Antibody Fv against an OsmC family protein from Aquificota: changes at the interface, step by step

Target: MAEEKTAVIKLTDEGFIGMMENKDFVLNLTNTTFNATDLMLISIGYCFGITVDAYVKHKNLSISNLRINVKGKKHETENRYEKVDIEVSFDGNLTPEQRERIITIGKRGCTVSNSMLKAPEINVILL

Starting design, HC then LC: VH: QVQLQESGPGLVKPSETLSLTCAVSGHIIEIGDELGWIRQPPGRGLEWIGSIGFLGRIYTNPSLKSRATISVDTSKNQFSLKLNSVTAADTAVYYCAREDEDIIAYAYWGQGTLVTVSS VL: DIQLTQSPSFLSASVGDRVTIICRASQGISNKLAWYQQKPGKAPKLLIYAASRLQSGVPSRFSGSGSGTEFTLTISSLQPEDFATYYCQQTDLYPFTFGQGTKVEIK

Co-folded model of the target and the binder:
């Protein structure tokens, strides 16, 4: 059975809040310094980063200063991002092959970026 | 040294389920492995069926839709393929394969097993 | 899905010839490309990984190059044991995909 997740976004008197149906927390989205595309870029970097971190820990590899820069470029004439670059840096006594495996696993395992590369079906339903 | 060996019935009737197992020796299957199934119809090219990737995540070729199921049995150090509702088009040599730890490619292959789908 | 197209699909060559096989990807895959050799009745054998890195035990007459969307396998001086079918495979994103193959035949 494929995993399903439900996120709920509500507009309250104080602004937007977000939550996950199965999790006990509320994300406050009233801060106007964030917009939705900022969150998109952050989610890409987070997804890649947690996959890398899990792999490094699984292999008992020692790295430090993991940093992930996610650079999005908007399409010149269409309202969408056309290119996203994930720039990865970290320190560690690792072979080039180990470094390449780390970033390869990160990309392969990132559900967020894969969902953009193979666009999901999007349906808007009025209840 | 790491060795992979496919096993399973060589003949399967149409509409039934093809079931294969890959036994792994010289390596203990772990959640960091990339373990794949690849097939090759007679006289044709290689087709990736699916794999078990990092954290045990299962990926299958969309061309097979939901017909392919891949699983691992850590107690037997084996991983398996089931392909349901087979037709003559599923006749092929089936290979299991594994990426090496430091190599981003299938470095270890089983010898292959021919599965014929025939009435 | 990332489609890989090999060219040529067939080539006829003599021992000692320089052979070049091209693999083109439908989108960028950085250096995540492997080359395999397959002889009749045998499993594929890994030759090149990460576009240009030679697998252990593979003769140095084999070399790979390229990045992004275009990749090349070169056999500098074809030997009798090199008559086989060659496949490229991308290892960047699921589903992994193979090129259609290039059969190298004796002239």
């Amino acid at each position: 059975m494929a995993e399903e997740k439900t996120a709920v976004i509500k507009l309250t008197d104080e602004g937007f809040i977000g939550m996950m149906e199965n999790k006990d927390f509320v994300l406050n989205l009233t801060n106007t310094t964030f917009n939705a595309t900022d969150l998109m870029l952050i989610s890409i970097g987070y997804c890649f980063g947690i996959t890398v971190d899990a792999y490094v820990k699984h292999k008992n590899l020692s790295i430090s200063n993991l940093r992930i820069n996610v650079k999005g470029k908007k399409h010149e004439t269409e309202n969408r991002y056309e290119k996203v670059d994930i720039e990865v840096s970290f320190d560690g006594n690792l072979t080039p092959e180990q470094r390449e495996r780390i970033i390869t696993i990160g990309k392969r395992g990132c559900t967020v970026s894969n969902s953009m590369l193979k666009a999901p079906e999007i349906n808007v339903i009025l209840l | 040294q790491v060795q992979l060996q496919e096993s399973g019935p060589g003949l399967v009737k149409p509409s039934e389920t093809l079931s294969l197992t890959c036994a792994v020796s010289g390596h203990i299957i772990e959640i960091g492995d990339e373990l794949g199934w690849i097939r090759q119809p007679p006289g044709r090219g290689l087709e990736w069926i699916g794999s078990i990737g990092f954290l045990g995540r299962i990926y299958t070729n969309p061309s097979l839709k939901s017909r392919a199921t891949i699983s691992v049995d850590t107690s037997k150090n084996q991983f398996s393929l089931k392909l349901n509702s087979v037709t003559a088009a599923d006749t092929a040599v089936y290979y299991c394969a594994r990426e090496d730890e430091d190599i981003i490619a299938y470095a270890y292959w089983g010898q292959g097993t021919l599965v014929t789908v025939s009435s | 899905d990332i489609q890989l197209t090999q060219s040529p699909s067939f080539l006829s060559a003599s021992v000692g010839d320089r052979v070049t096989i091209i693999c083109r990807a439908s989108q960028g895959i950085s250096n995540k490309l492997a080359w395999y050799q397959q002889k009749p009745g045998k499993a594929p054998k890994l030759l090149i990984y990460a576009a240009s890195r030679l697998q252990s035990g593979v003769p140095s007459r084999f070399s790979g190059s390229g990045s992004g969307t275009e990749f090349t396998l070169t056999i500098s001086s074809l030997q009798p044991e090199d008559f086989a079918t060659y496949y490229c495979q991308q290892t960047d994103l699921y589903p992994f995909t193979f090129g259609q193959g290039t059969k190298v035949e004796i002239k």

The target is an OsmC family protein from Aquificota, possibly one domain of it. The binder is an antibody Fv, with its heavy variable chain called HC and its light variable chain called LC. Residues are numbered sequentially along each chain as shown, not by an antibody scheme. No binding was measured for this document: the structures and the effects described are all computed predictions.

The site is mostly helical and rich in charge. Target Lys59, Arg101, Lys107 and Arg108 are basic, target Glu97 and Glu100 acidic, and target Ala54, Tyr55 and Ile105 offer less polar surface. In the starting model, HC Glu99 forms salt bridges with target Arg101 and Arg108, HC Glu101 pairs with target Lys59, and HC Phe54 packs against target Ala54, Tyr55, His58 and Ile105. On the light chain, Asp92 pairs with target Lys107, Arg53 with target Glu97 and Glu100, and Asp1 with target Lys118.

Each step modifies the incumbent, the best design so far, and is compared with it. A variant predicted to be better becomes the new incumbent; otherwise the incumbent stays.

1. Q: Classify the effect of HC Ile103→Thr (CDR-H3) together with LC Lys32→Leu (CDR-L1) on interface affinity: enhancing, neutral, or detrimental?

A: Neutral, as predicted; the starting design remains the incumbent. HC Ile103 only grazes target Arg101, and Thr103 has no lasting contact. LC Lys32 and its replacement Leu32 both pack against target Thr104. That shared contact may be why so little changes, though the two changes are not separated here.

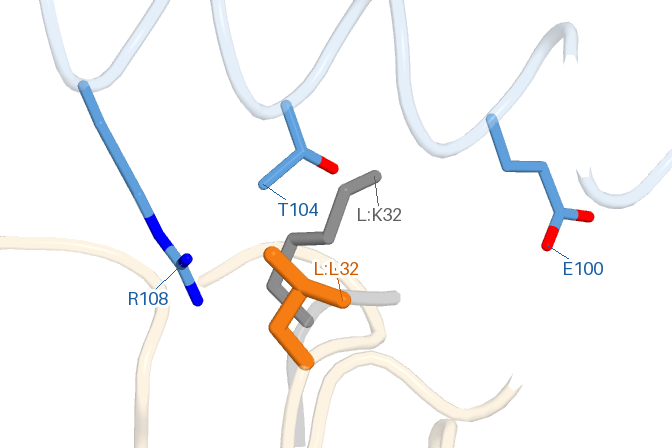
LC Lys32→Leu, with the old side chain in gray, the new one in orange, and target Glu100, Thr104 and Arg108 in blue. Here and below, any dashes link polar atoms that lie close in one sampled model; the text counts only contacts that most of the models share.

2. Q: Does LC Phe96→Leu, in CDR-L3, cost us anything in binding to the target?

A: Yes, binding is predicted to weaken, and the incumbent stays. LC Phe96 packs against target Arg108. The model gives no reliable placement for Leu96, so its contacts cannot be read. A plausible reason is the lost aromatic ring, which can stack favorably on an arginine in a way leucine cannot.

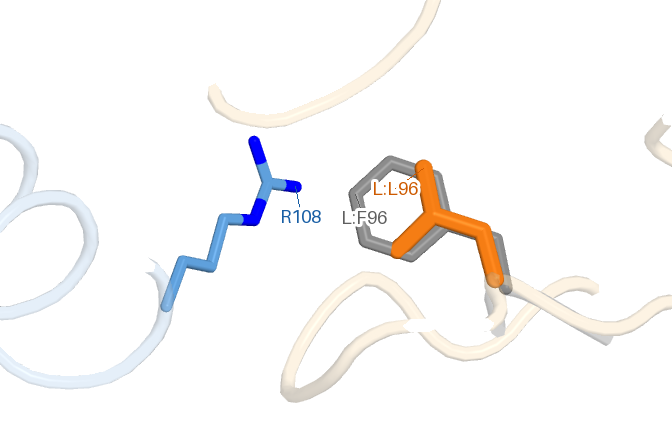
LC Phe96→Leu, shown with target Arg108.

3. Q: Could you give me your best estimate of whether HC Glu101→Trp, in CDR-H3, strengthens, weakens or preserves binding to the target?

A: Weakens, by this computed estimate; the incumbent stays. HC Glu101 packs on target Lys59 and forms a salt bridge with it, while its backbone hydrogen-bonds to target Arg101. Trp101 has no dependable modelled position, so its new contacts are unknown. The likely problem is the loss of a negative charge facing a lysine, which tryptophan cannot replace.

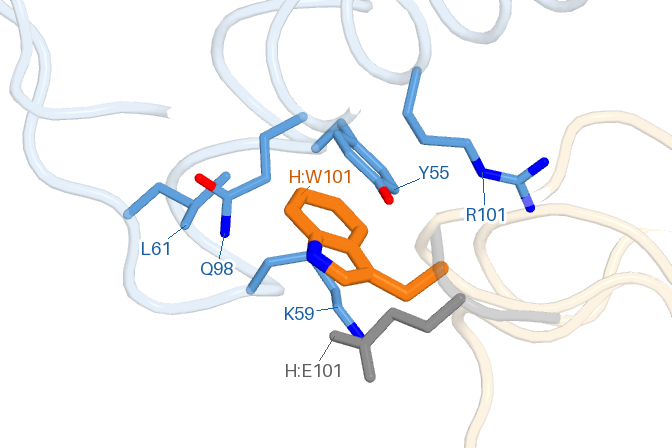
HC Glu101→Trp, shown with target Tyr55, Lys59, Leu61, Gln98 and Arg101.

4. Q: Does the HC Gly32→Thr variant, changed in CDR-H1, retain less affinity for the target than the incumbent?

A: No, it is predicted to hold more, and it becomes the new incumbent. Gly32 offers only a backbone hydrogen bond to target His58. Thr32 packs against target Tyr55, His58 and Lys59, and its backbone now hydrogen-bonds to target Arg101. HC Glu30 loses its hydrogen bond to target His58 in the process. The gain probably comes from having a side chain to bury where glycine has none.

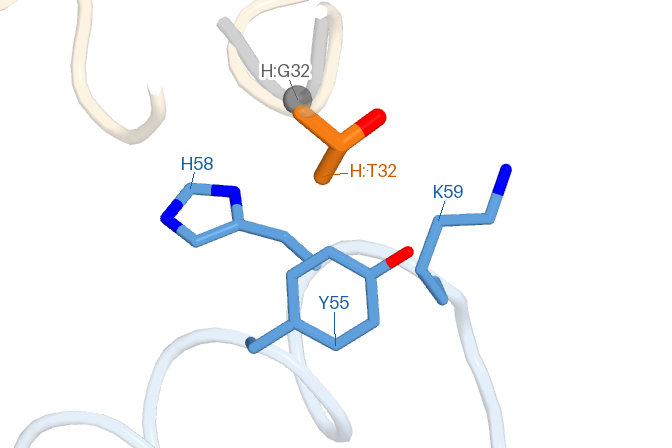
HC Gly32→Thr, shown with target Tyr55, His58 and Lys59.

5. Q: I'm deciding whether to order the HC Glu101→Asp variant of this binder, a change in CDR-H3. Does it bind the target better or worse than the incumbent?

A: Neither; the prediction is about the same, so the incumbent stays. Asp101 gives up the packing on target Lys59 but keeps the salt bridge to it, along with the backbone hydrogen bond to target Arg101. Retaining the negative charge is the likely reason binding holds, in contrast to the tryptophan of step 3.

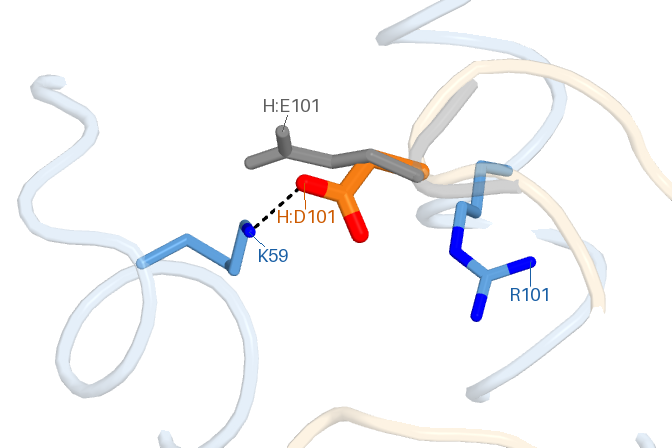
HC Glu101→Asp, shown with target Lys59 and Arg101.

6. Q: What's the binding verdict on HC Phe54→Leu, in CDR-H2?

A: Unfavorable: weaker binding is predicted, and the incumbent stays. In the incumbent, Phe54 packs on target Thr51, Ala54, Tyr55, His58 and Ile105. Leu54 keeps Thr51, Tyr55 and Ile105 but loses Ala54 and His58. The backbone hydrogen bond from HC Thr32 to target Arg101 also disappears. Leucine is smaller and not aromatic, so it probably covers this patch less well.

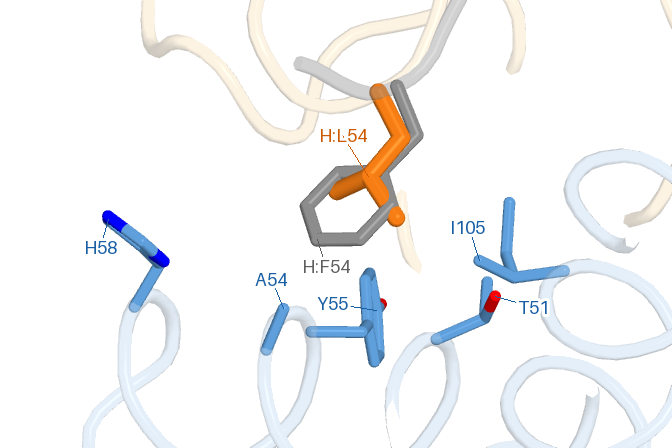
HC Phe54→Leu, shown with target Thr51, Ala54, Tyr55, His58 and Ile105.

7. Q: Classify the effect of HC Ile104→Leu (CDR-H3) together with LC Tyr49→Glu (framework) on interface affinity: enhancing, neutral, or detrimental?

A: Neutral, by prediction; the incumbent stays. HC Ile104 packs on target Arg101 and Thr104, and Leu104 keeps both while adding target Glu100. LC Tyr49 makes only slight contact with target Glu97, and Glu49 makes none that lasts. LC Arg53 gains a salt bridge with target Glu100. Isoleucine and leucine are alike in size and polarity, which may explain part of the result, but the pair cannot be split into separate effects.

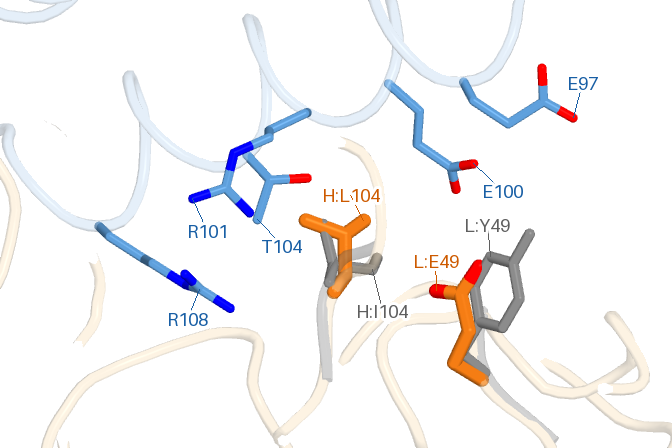
HC Ile104→Leu and LC Tyr49→Glu, shown with target Glu97, Glu100, Arg101, Thr104 and Arg108.

8. Q: Does LC Leu93→Val, in CDR-L3, cost us anything in binding to the target?

A: No cost; binding is predicted to hold, and the incumbent stays. Leu93 packs on target Lys107 and Leu117. The shorter Val93 makes only faint contact with those two and target Asn114. The packing lost here seems to contribute little.

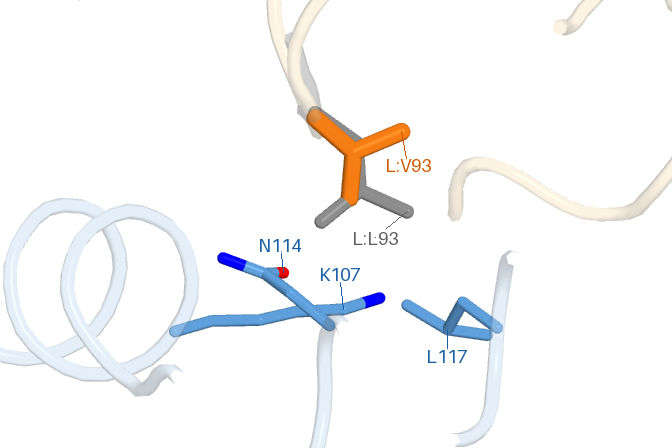
LC Leu93→Val, shown with target Lys107, Asn114 and Leu117.

9. Q: Could you give me your best estimate of whether HC Asp102→Trp, in CDR-H3, strengthens, weakens or preserves binding to the target?

A: Strengthens, by this computed estimate, and the variant becomes the new incumbent. Asp102 has only slight contact with target Glu97, Gln98 and Arg101. Trp102 packs on target Tyr55, Lys59, Leu61, Gln98 and Arg101. LC Tyr49 also gains packing and a hydrogen bond to target Glu97. The likely source of the gain is a large aromatic surface where a small charged side chain did little.

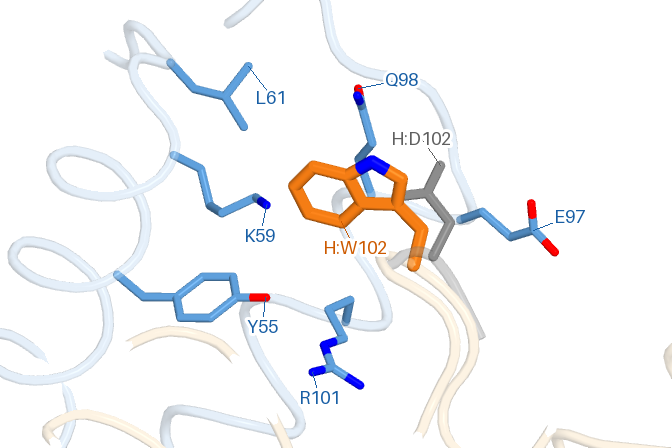
HC Asp102→Trp, shown with target Tyr55, Lys59, Leu61, Glu97, Gln98 and Arg101.

10. Q: Does the HC Arg57→Lys variant, changed in CDR-H2, retain less affinity for the target than the incumbent?

A: No, it is predicted to retain about the same, and the incumbent stays. The Arg57 side chain hydrogen-bonds to the backbone of target Gly109. Lys57 loses that bond and only skims target Gly109 and Thr111. The hydrogen bond therefore appears to add little, and the positive charge is kept either way.

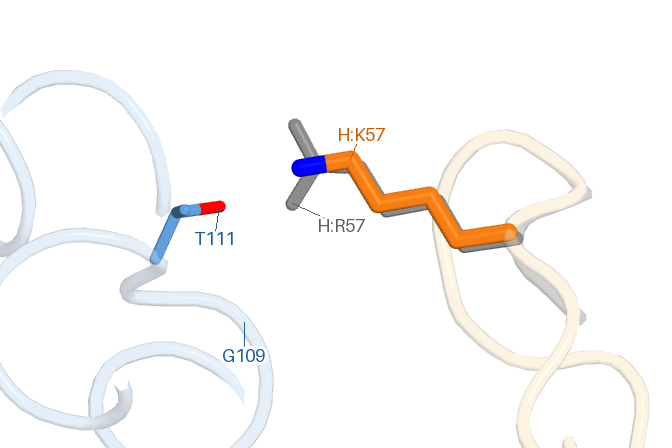
HC Arg57→Lys, shown with target Gly109 and Thr111.

11. Q: I'm deciding whether to order the LC Tyr94→Trp variant of this binder, a change in CDR-L3. Does it bind the target better or worse than the incumbent?

A: Neither; the two are predicted to be about equal, so the incumbent stays. Tyr94 packs on target Arg108, whereas Trp94 packs on target Lys118 and hydrogen-bonds to it through its backbone. HC Glu34 gains a salt bridge with target Arg108 and packing on target Ile105. Against that, HC Glu30 loses its salt bridge with target Lys59, and LC Asp92 and Leu93 lose packing on target Lys107. These gains and losses may roughly cancel.

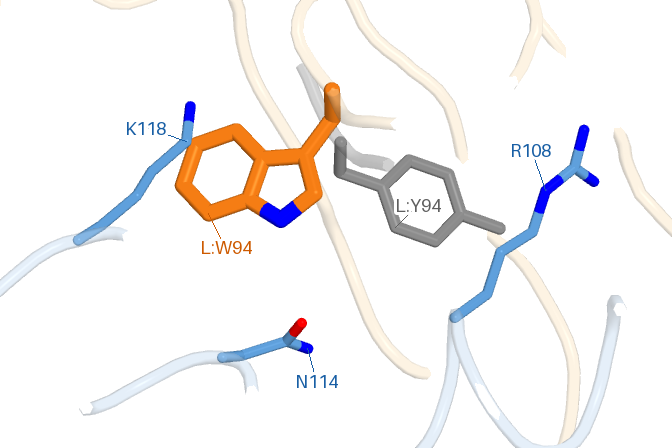
LC Tyr94→Trp, shown with target Arg108, Asn114 and Lys118.

12. Q: What's the binding verdict on HC Glu101→Asp, in CDR-H3, now that the incumbent carries HC Trp102?

A: Indifferent: no real change is predicted, and the incumbent stays. As in step 5, Asp101 loses packing on target Lys59 but keeps the salt bridge and the backbone hydrogen bond to target Arg101. LC Tyr49 loses its contacts with target Glu97, without a predicted penalty. The preserved acid again offers the simplest explanation.

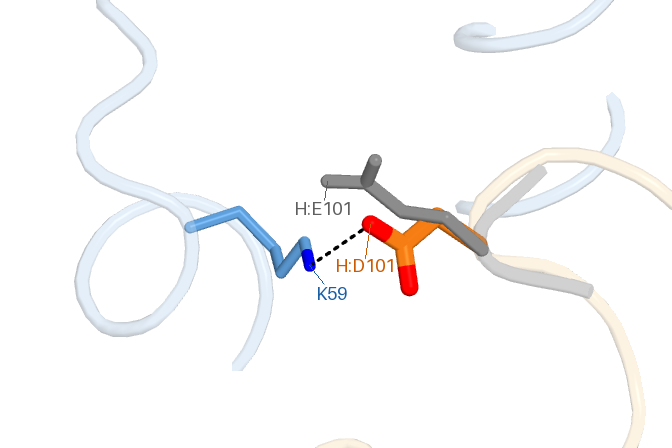
HC Glu101→Asp, shown with target Lys59.

13. Q: Classify the effect of HC Glu30→Gln, in CDR-H1, on interface affinity: enhancing, neutral, or detrimental?

A: Neutral, as predicted; the incumbent stays. Glu30 forms a salt bridge with target Lys59, and the uncharged Gln30 has no lasting contact with the target. HC Glu101 also pairs with that lysine, which may make the charge at position 30 dispensable.

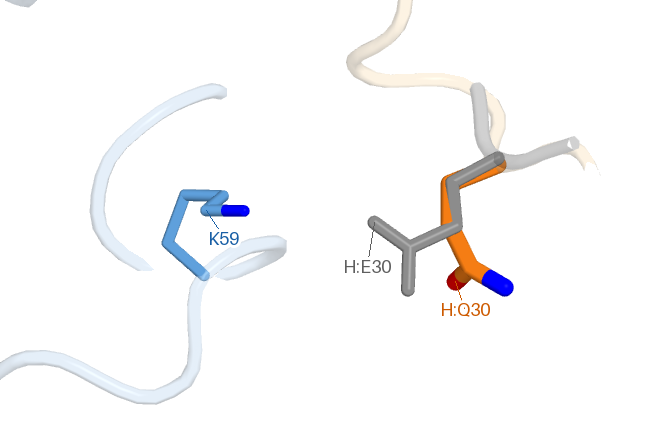
HC Glu30→Gln, shown with target Lys59.

14. Q: Does changing LC Thr91→Trp and LC Tyr94→Trp together, both in CDR-L3, cost us anything in binding to the target?

A: No, it is predicted to gain binding, and the variant becomes the new incumbent. Trp94 packs on target Lys118 and makes a backbone hydrogen bond to it, as in step 11. Thr91 has a backbone hydrogen bond to target Arg108, while Trp91 barely meets that residue. HC Glu34 packs on target Ile105 and Arg108 and forms a salt bridge with Arg108. HC Glu30 loses its salt bridge with target Lys59, HC Trp102 its packing on target Tyr55, and LC Asn31 its hydrogen bond to target Glu100. Tyr94→Trp alone was neutral, so the gain needs Trp91, either by itself or in combination; Thr91→Trp was not tried alone. The contacts do not clearly explain the improvement.

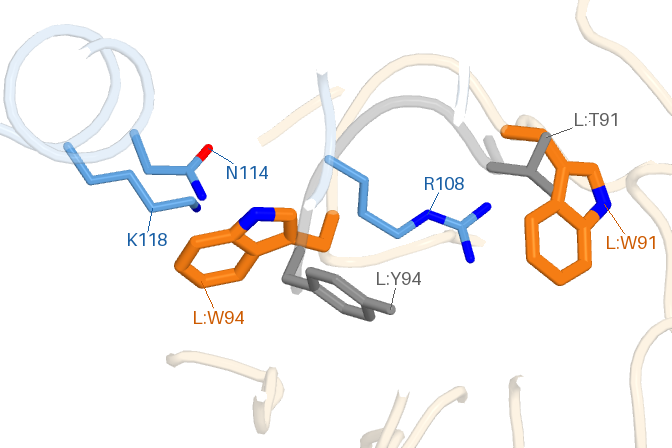
LC Thr91→Trp and Tyr94→Trp, shown with target Arg108, Asn114 and Lys118.

The variant from step 14 is the overall best. It carries HC Thr32, HC Trp102, LC Trp91 and LC Trp94, and is predicted to bind far better than the starting design.

Final design, HC then LC: VH: QVQLQESGPGLVKPSETLSLTCAVSGHIIEITDELGWIRQPPGRGLEWIGSIGFLGRIYTNPSLKSRATISVDTSKNQFSLKLNSVTAADTAVYYCAREDEWIIAYAYWGQGTLVTVSS VL: DIQLTQSPSFLSASVGDRVTIICRASQGISNKLAWYQQKPGKAPKLLIYAASRLQSGVPSRFSGSGSGTEFTLTISSLQPEDFATYYCQQWDLWPFTFGQGTKVEIK

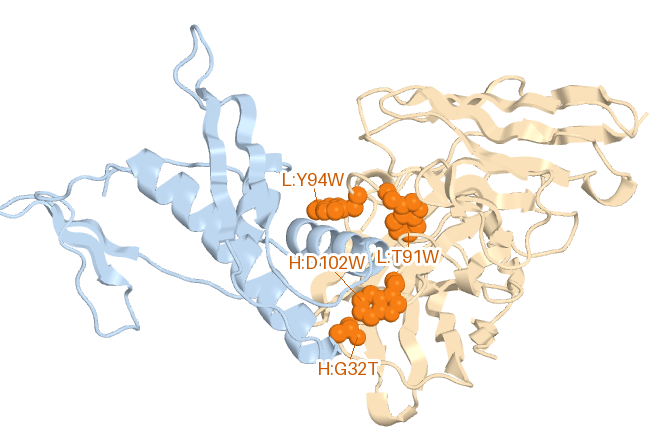
The whole final complex, with the target in pale blue, the binder in pale orange, and the side chains that differ from the start as orange spheres.

What this target wants from a binder

The predictions favor aromatic side chains at a few key places. HC 54 is best kept as phenylalanine, over target Thr51, Ala54, Tyr55, His58 and Ile105, since leucine is predicted to be weaker. LC 96 likewise favors phenylalanine over leucine beside target Arg108. At HC 102, tryptophan is favored over aspartate, spreading over target Lys59, Leu61, Gln98 and Arg101. HC 32 favors threonine over glycine, near target Tyr55, His58 and Lys59.

Charge should complement the target. HC 101 needs an acid facing target Lys59: glutamate and aspartate are predicted to serve equally, while tryptophan is not tolerated. In the final model, HC Glu99 pairs with target Arg101 and Arg108, HC Glu34 with target Arg108, LC Asp92 with target Lys107, and LC Arg53 with target Glu97. These four were never varied, so keeping them is sensible but untested.

Tryptophan at both LC 91 and LC 94 is favored as a pair. Position 94 alone shows no gain, and the separate contribution of 91 remains open.

Other positions look forgiving. HC Glu30→Gln, HC Arg57→Lys and LC Leu93→Val all lose contacts without a predicted cost, so a visible contact is not proof of an important one. The paired changes at HC 103 with LC 32, and at HC 104 with LC 49, were also neutral, though only as pairs.

What to avoid, on these predictions, is removing the acid at HC 101 or trimming the phenylalanines at HC 54 and LC 96 to leucine.